# A nanobody against tungsten formylmethanofuran dehydrogenase

A methionine in a short helix lies at the heart of this site, with a phenylalanine and a tyrosine nearby. The target is tungsten formylmethanofuran dehydrogenase from an unclassified Planctomycetota organism, possibly just one domain of it. All structures and binding outcomes here come from computation, and none has been measured.

Target sequence: MARVSIAVGLCKGCELCIPFCPHDSLTMSRHLNEHGLPTVYFKEDHPCSGCKYCAVMCPEAAIEIFK

Starting nanobody: QVQLQESGGGLVMTGGSLRLSCAVSGRIDDHWIMAWFRQAPGKEREFVSGMMLINGRTYSADSVKDRFTISRDKTKNTVYLQMNSLKPEDTAVYYCAAVDVSDVDYRPVGFYFAYWGQGTQVTVSS

Here is the predicted structure of the unmutated complex.
Amino acid sequence: MARVSIAVGLCKGCELCIPFCPHDSLTMSRHLNEHGLPTVYFKEDHPCSGCKYCAVMCPEAAIEIFK
Amino acid sequence: QVQLQESGGGLVMTGGSLRLSCAVSGRIDDHWIMAWFRQAPGKEREFVSGMMLINGRTYSADSVKDRFTISRDKTKNTVYLQMNSLKPEDTAVYYCAAVDVSDVDYRPVGFYFAYWGQGTQVTVSS
């Protein structure tokens, strides 16, 4: 079972990764990172297949997939 | 071994429409993302619209969401960008891009699209 790690310090809240998750497992957090930006987070109890669509779409390379 | 060739750019008046084409040479499968990017003079390249081939889901940037539509003709191996209600700020070189997500074995750095076309100029005059 795969999991997603988001480097909240790198994420700039562009939201491009969200629609490119085929399981709709990503959403925006209300938490602000150290730069004052909202970030994306992985929804609890949602699946991750390790497909890497979200990581490819992240311009900041803030998303890492663990298998 | 995929090549992308854009066409359909040109000069158009504000409020007009254009359809860009991206002819794909080579084999693309369900694991691919196809996308359009654009780059205006003095600006960074930006995402415009993309499609996941596995389920046909599309997404367009907020600045063009109601005006631009990405689509695909599988029989012609061609991806399109229909651009309606064009504005002067849409003036840019438009690029077709593609990536096989199954081939990404390492952490990407920025937008990781392995294949890019040469670009086609779109100019929207007032």

Residues are numbered sequentially along each chain, not by an antibody scheme. At the start, the target's M57 meets the binder's I33 in CDR1, F47 in the framework, and F111 and F113 in CDR3. CDR2 covers the target's F20 and Y53, while CDR3 runs past K52 and V56 toward A61. Each step mutates the binder and is compared with the baseline, the best design so far.

## Step 1: V101I, F111L, Y112N, F113L

These four CDR3 mutations together are predicted to impair binding, and the baseline stands. In the baseline, V101 rests against the target's K52, Y53 and V56, both phenylalanines contact M57, and Y112 forms a backbone hydrogen bond with V56. The variant has no reliable pose. Shrinking three neighbouring aromatics may leave the loop poorly supported, but no single mutation can be blamed.

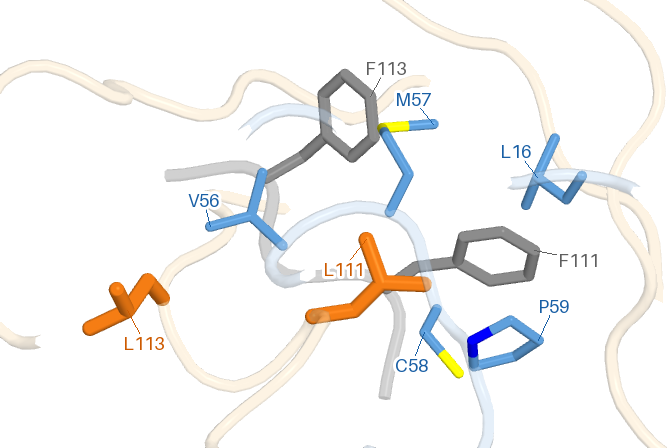
F111L and F113L near the target's L16, V56, M57 and P59, with old side chains gray, new ones orange and target residues blue. Only one of the repeated predictions is pictured each time, with dashes for its possible hydrogen bonds; a bond that most other predictions lack is treated as absent in the text.

## Step 2: R57P

R57P in CDR2 ranks lower and is set aside. The binder's arginine forms a salt bridge with the target's D24 and hydrogen bonds to the backbone of P19 and C21. Proline can supply neither and also constrains the loop, which may be why the variant cannot be placed with confidence.

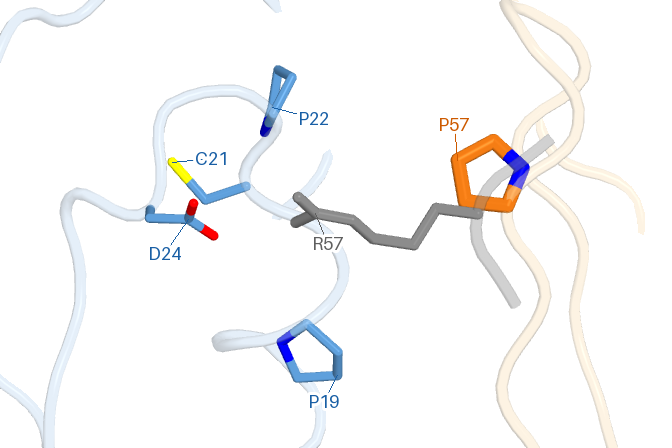
R57P beside the target's P19, C21, P22 and D24.

## Step 3: Y59F, V101Y, D105F, G110L

Combining Y59F in CDR2 with V101Y, D105F and G110L in CDR3 is predicted to weaken binding, so none is kept. Y59 lies on the target's L16, P19 and F20, and V101 on K52, Y53 and V56. D105 only grazes K52, as G110 does the stretch from V56 to A61. The enlarged CDR3 side chains may crowd the interface, though without a dependable pose the cause stays open.

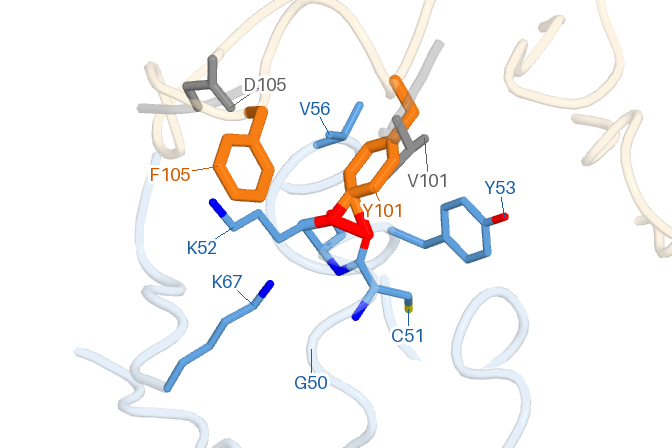
V101Y and D105F near the target's K52, Y53, V56 and K67.

## Step 4: G50D

With G50D in CDR2, the design ranks lower, and glycine stays. That glycine sits just at the edge of contact with the target's F20. No convincing pose emerges for aspartate, plausibly because it would bury a charge against a nonpolar surface.

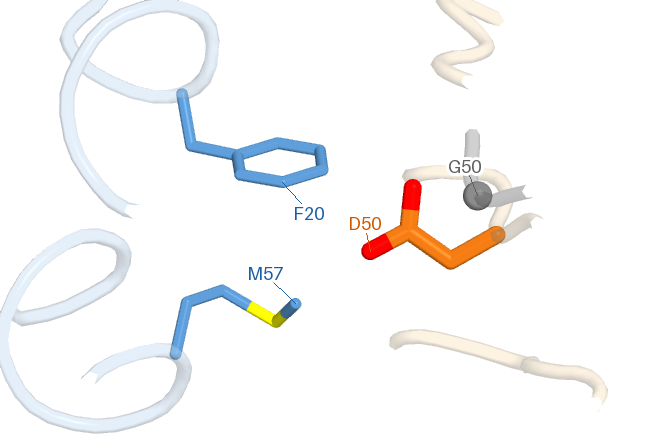
G50D with the target's F20 and M57.

## Step 5: I54L, S102R, V109R, F111L

I54L in CDR2, joined by S102R, V109R and F111L in CDR3, is predicted to improve binding, and this design becomes the baseline. Where I54 only brushed the target's Y53, L54 settles against both Y53 and P22. L111 gives up L16 but keeps M57 and P59 and adds a backbone hydrogen bond with V56. The new arginines make only glancing contact, R102 with K52 and R109 with V56.

Elsewhere, I33 gains the target's V56, while F47 loses F20 and V101 loses K52 and V56. The leucines' fit to nonpolar surfaces is a plausible source of the gain, but neither is tested alone.

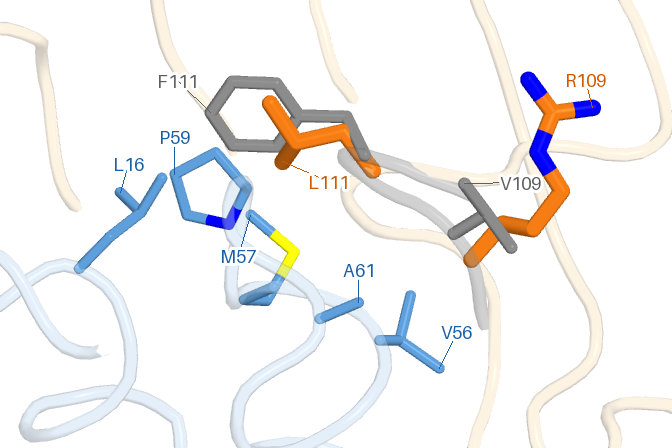
F111L and V109R near the target's L16, V56, M57, P59 and A61.

## Step 6: G50A

G50A leaves predicted binding about the same and is not adopted. The added methyl group makes firmer contact with the target's F20. However, the binder's R57 loses its hydrogen bond to P19, and F113 leaves M57, so gains and losses may cancel.

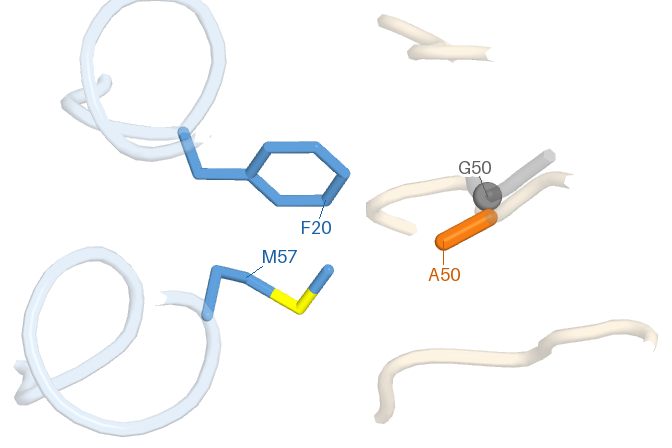
G50A beside the target's F20 and M57.

## Step 7: R107G

R107G in CDR3 is predicted to weaken binding, and the baseline is retained. The arginine hydrogen bonds to the backbone of the target's A61 and lies against E64, whereas glycine merely skims I63 and E64. The neighbouring P108 shifts from A55 to A61 and E64, suggesting that the arginine helps hold this part of the loop in place.

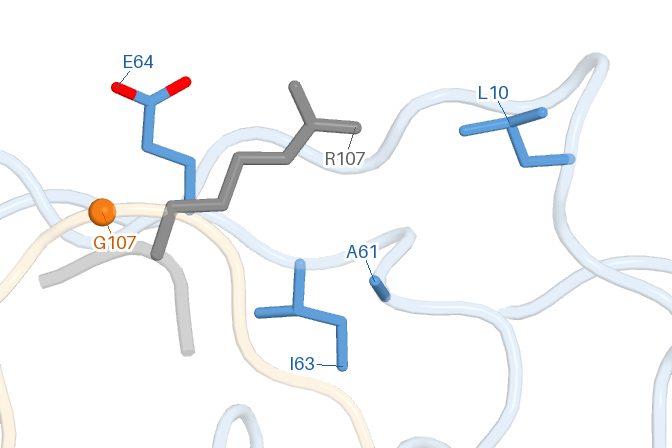
R107G among the target's L10, A61, I63 and E64.

## Step 8: R107D

The design carrying R107D ranks lower and is dropped. Its pose is uncertain. Aspartate is too short to mimic arginine, cannot donate a side-chain hydrogen bond to the target's A61, and would bring a negative charge near E64. As with glycine, the missing long, positive donor is a likely cause.

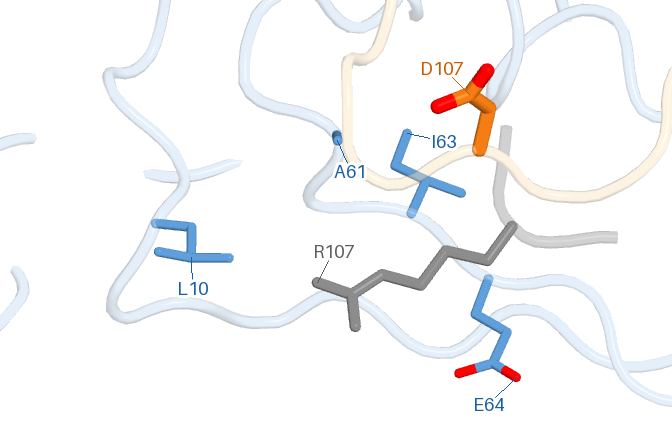
R107D overlaid on the baseline's pose, near the target's L10, A61, I63 and E64.

## Step 9: T58S, Y106N

T58S in CDR2 and Y106N in CDR3 are together predicted to strengthen binding, and both enter the baseline. Position 58 has no consistent target contact before or after. N106 preserves the tyrosine's backbone hydrogen bond and packing with the target's I65, but sheds its contacts with K52 and K67, including a hydrogen bond to K67. These losses do not explain the gain, although they suggest the ring is dispensable.

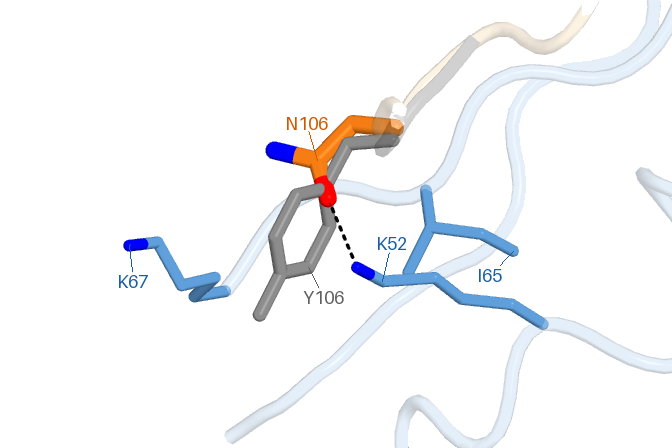
Y106N beside the target's K52, I65 and K67.

## Step 10: M51V, M52I, V101I, R107F

M51V and M52I in CDR2, with V101I and R107F in CDR3, rank far lower and are discarded. In the baseline, M51 is marginal to the target's F20, M52 spans F20, P22 and Y53, and V101 contacts Y53. The variant yields no trustworthy pose. Phenylalanine cannot reproduce R107's hydrogen bond to A61, which fits steps 7 and 8, but the branched replacements may also contribute.

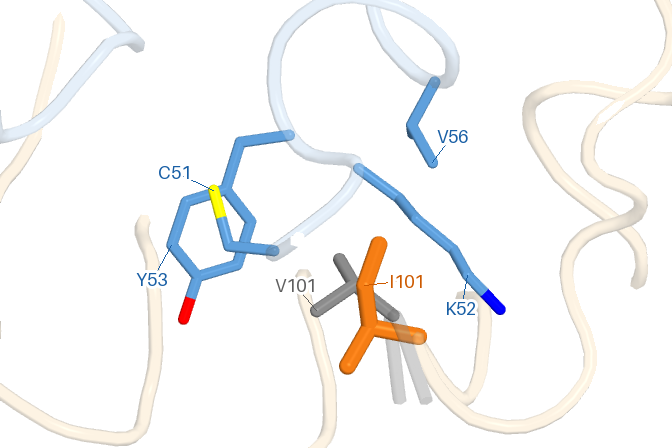
V101I near the target's C51, K52, Y53 and V56.

## Step 11: I33M, L54I, V99L, R109S

The set of I33M in CDR1, L54I in CDR2, and V99L and R109S in CDR3 is predicted to impair binding and is not carried forward. M33 keeps the target's F20, Y53 and M57 but loses V56, which L99 now contacts more fully than valine did. I54 retains P22 and Y53, and S109 stays peripheral. The binder's F47 regains F20, while R57 loses its bond to P19. These modest exchanges point to no clear cause.

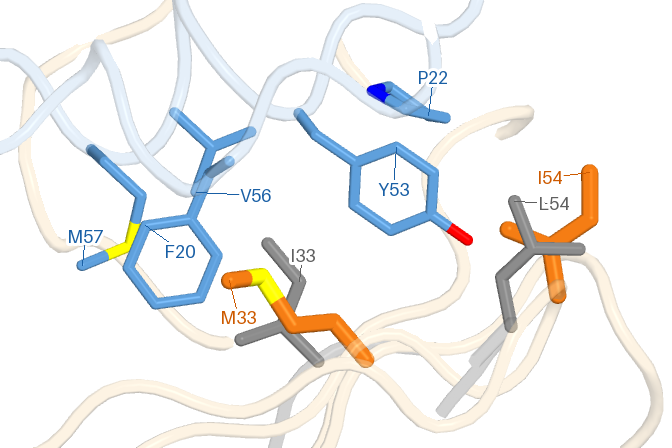
I33M and L54I with the target's F20, P22, Y53, V56 and M57.

## Step 12: L111Q

On its own, L111Q in CDR3 is predicted to weaken binding greatly, so leucine remains. L111 covers the target's M57 and P59 while its backbone bonds to V56. The glutamine variant finds no reliable pose. Its amide probably pays a price for leaving water on a patch that suits a hydrocarbon side chain.

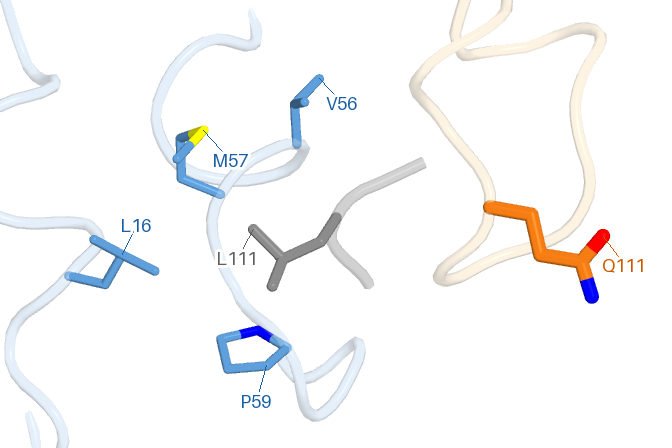
L111Q overlaid on the baseline's pose, near the target's L16, V56, M57 and P59.

## Step 13: Y59R

Y59R in CDR2 ranks higher and becomes the baseline. Arginine keeps the tyrosine's contacts with the target's L16 and P19 but gives up F20, and the binder's F113 loses M57. Its long aliphatic stem can serve for packing, and its charge may suit the nearby E15. No salt bridge is seen, however, so the contacts leave the gain unexplained.

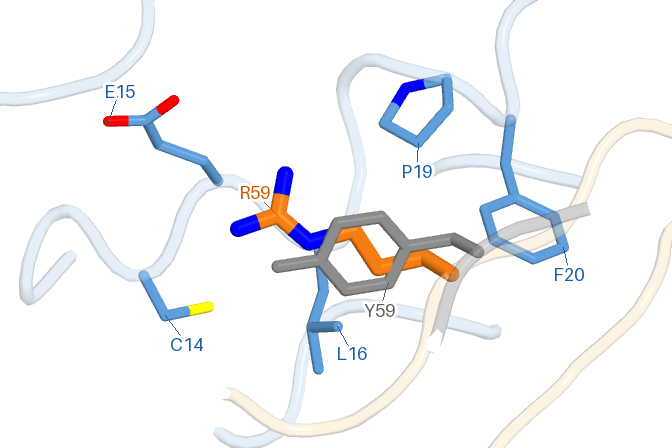
Y59R near the target's C14, E15, L16, P19 and F20.

## Step 14: G50A

Tried on this baseline, G50A again ranks about level, and glycine is kept. Alanine now reaches both F20 and M57 of the target, and the binder's V101 gains a backbone hydrogen bond to K52. There seems to be room for a methyl group, but added contacts need not bring a predicted benefit.

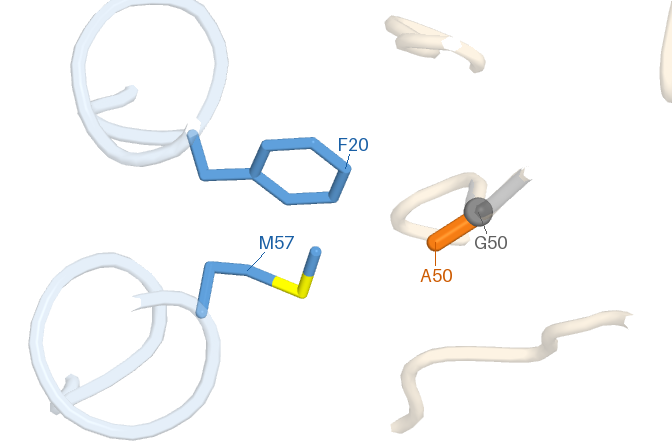
G50A next to the target's F20 and M57.

## Step 15: D30T, H31I, R57I, R107H

D30T and H31I in CDR1, R57I in CDR2 and R107H in CDR3 are predicted to impair binding severely, and all are rejected. In the baseline, D30 makes a backbone hydrogen bond to the target's Y53, which H31 touches lightly. The variant cannot be positioned reliably. It removes both R57, which engages C21 and D24, and R107, which engages A61 and E64. Separate substitutions at each have already ranked lower, making them likely contributors.

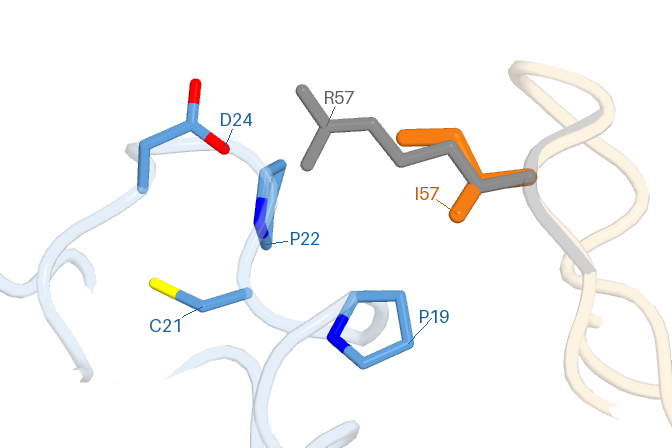
R57I overlaid on the baseline's pose, near the target's P19, C21, P22 and D24.

## Step 16: L54K, R59G, G110L, L111G

L54K and R59G in CDR2, with G110L and L111G in CDR3, make little difference to predicted binding, and the baseline holds. K54 keeps the target's P22 but loses Y53, and G59 only grazes L16 and F20. G111 has no stable contact, but L110 takes over M57 and P59 and forms backbone hydrogen bonds with V56 and C58. R109 also settles on A61. The target patch appears to accept a leucine from either position, which may explain why losing L111 is tolerated here.

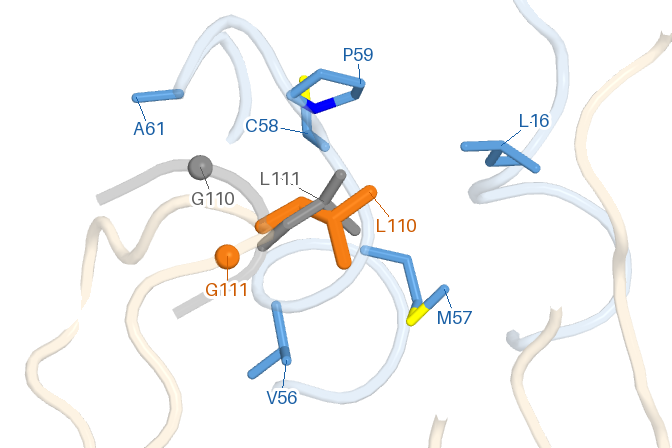
G110L and L111G near the target's L16, V56, M57, C58, P59 and A61.

## Step 17: N106L

The single CDR3 mutation N106L ranks much lower and is not kept. Leucine contacts the target's K52 in place of I65, and the backbone hydrogen bond with I65 disappears. R107 loses E64, and P108 loses A55 and V56. The binder's R59 gains contact with E15 and a hydrogen bond to the backbone of C14, evidently without compensating. Tyrosine and asparagine both preserve the pairing with I65, so the loop's displacement probably matters more than side-chain size.

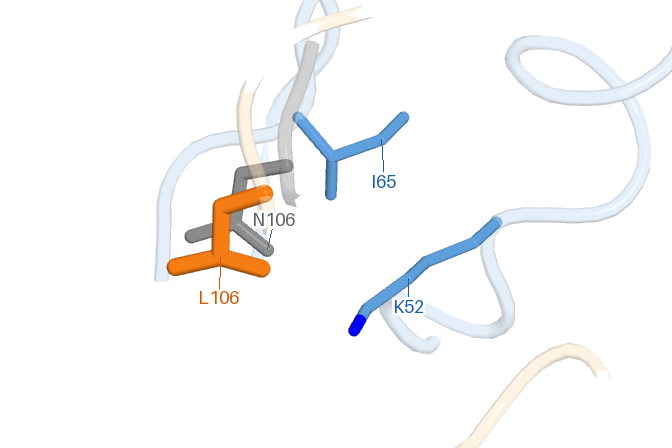
N106L beside the target's K52 and I65.

## Step 18: V101Y, R107N

Pairing V101Y with R107N in CDR3 is predicted to weaken binding sharply, leaving the baseline unchanged. No credible pose results. Tyrosine may be too bulky where valine meets the target's Y53, and asparagine probably lacks arginine's reach toward A61 and E64. Position 101 never changes alone, so its share is unknown.

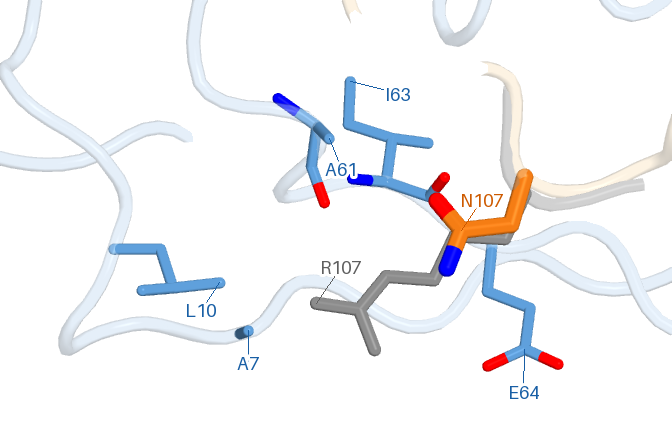
R107N among the target's A7, L10, A61, I63 and E64.

## Step 19: N106L, L111N

With N106L and L111N in CDR3, the design ranks far lower and is set aside. L106 contacts the target's K52, A55 and I65 but again lacks the backbone bond to I65. N111 lets go of V56, M57 and P59, while R107 loses A61 and E64, and P108 loses A55. New contacts from R59 to E15, V101 to K52 and R109 to L10 apparently cannot offset a loop loosened in two places.

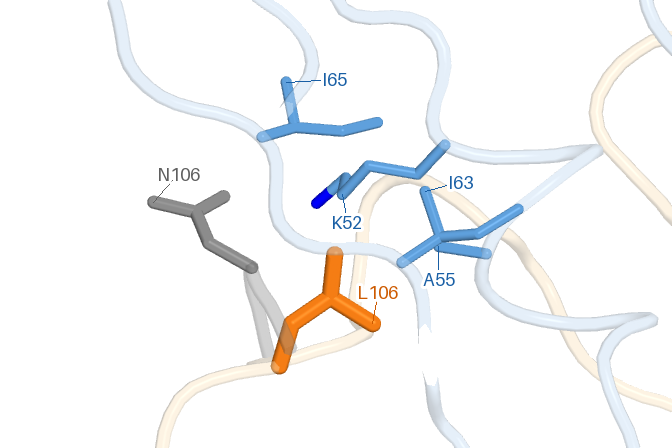
N106L near the target's K52, A55, I63 and I65.

## The final design

The best design overall is the one from step 13, carrying I54L, T58S, Y59R, S102R, Y106N, V109R and F111L. It ranks far higher than the start, and its predicted interface is moderately confident.

Final sequence: QVQLQESGGGLVMTGGSLRLSCAVSGRIDDHWIMAWFRQAPGKEREFVSGMMLLNGRSRSADSVKDRFTISRDKTKNTVYLQMNSLKPEDTAVYYCAAVDVRDVDNRPRGLYFAYWGQGTQVTVSS

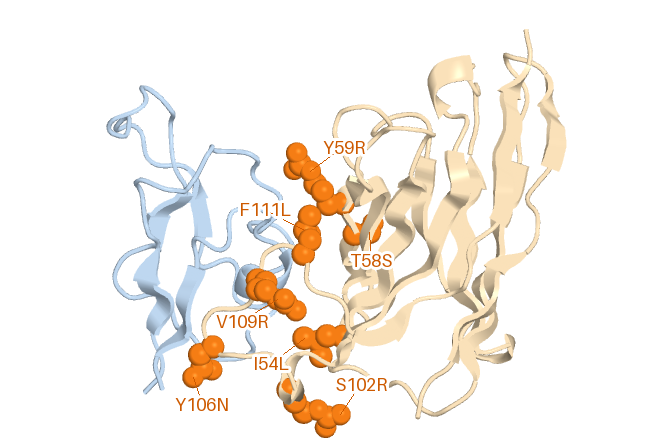
The whole final complex, with the target pale blue, the binder pale orange and side chains that differ from the start as orange spheres.

## What this target wants from a binder

The predictions favor nonpolar cover over the target's F20, P22, Y53, V56, M57 and P59. The binder's I33, F47, M52, L54, V101 and P108 supply much of it, although none is tested singly. The clearest evidence concerns M57 and P59, which suit a leucine at binder position 111, or at 110 in a shifted loop.

Around this core, the predictions favor arginine at binder position 57 for the target's C21 and D24, and at 107 for A61 and E64. Arginine also ranks above tyrosine at 59, beside L16 and P19. CDR3 does best when it keeps its backbone hydrogen bonds with V56 and I65, and the best design has asparagine at 106. Position 50 accepts glycine or alanine.

The changes to avoid, by these predictions, are aspartate at 50, leucine at 106, a polar amide at 111, and replacement of R57 or R107. Extra contacts elsewhere are not expected to make up for displacing CDR3.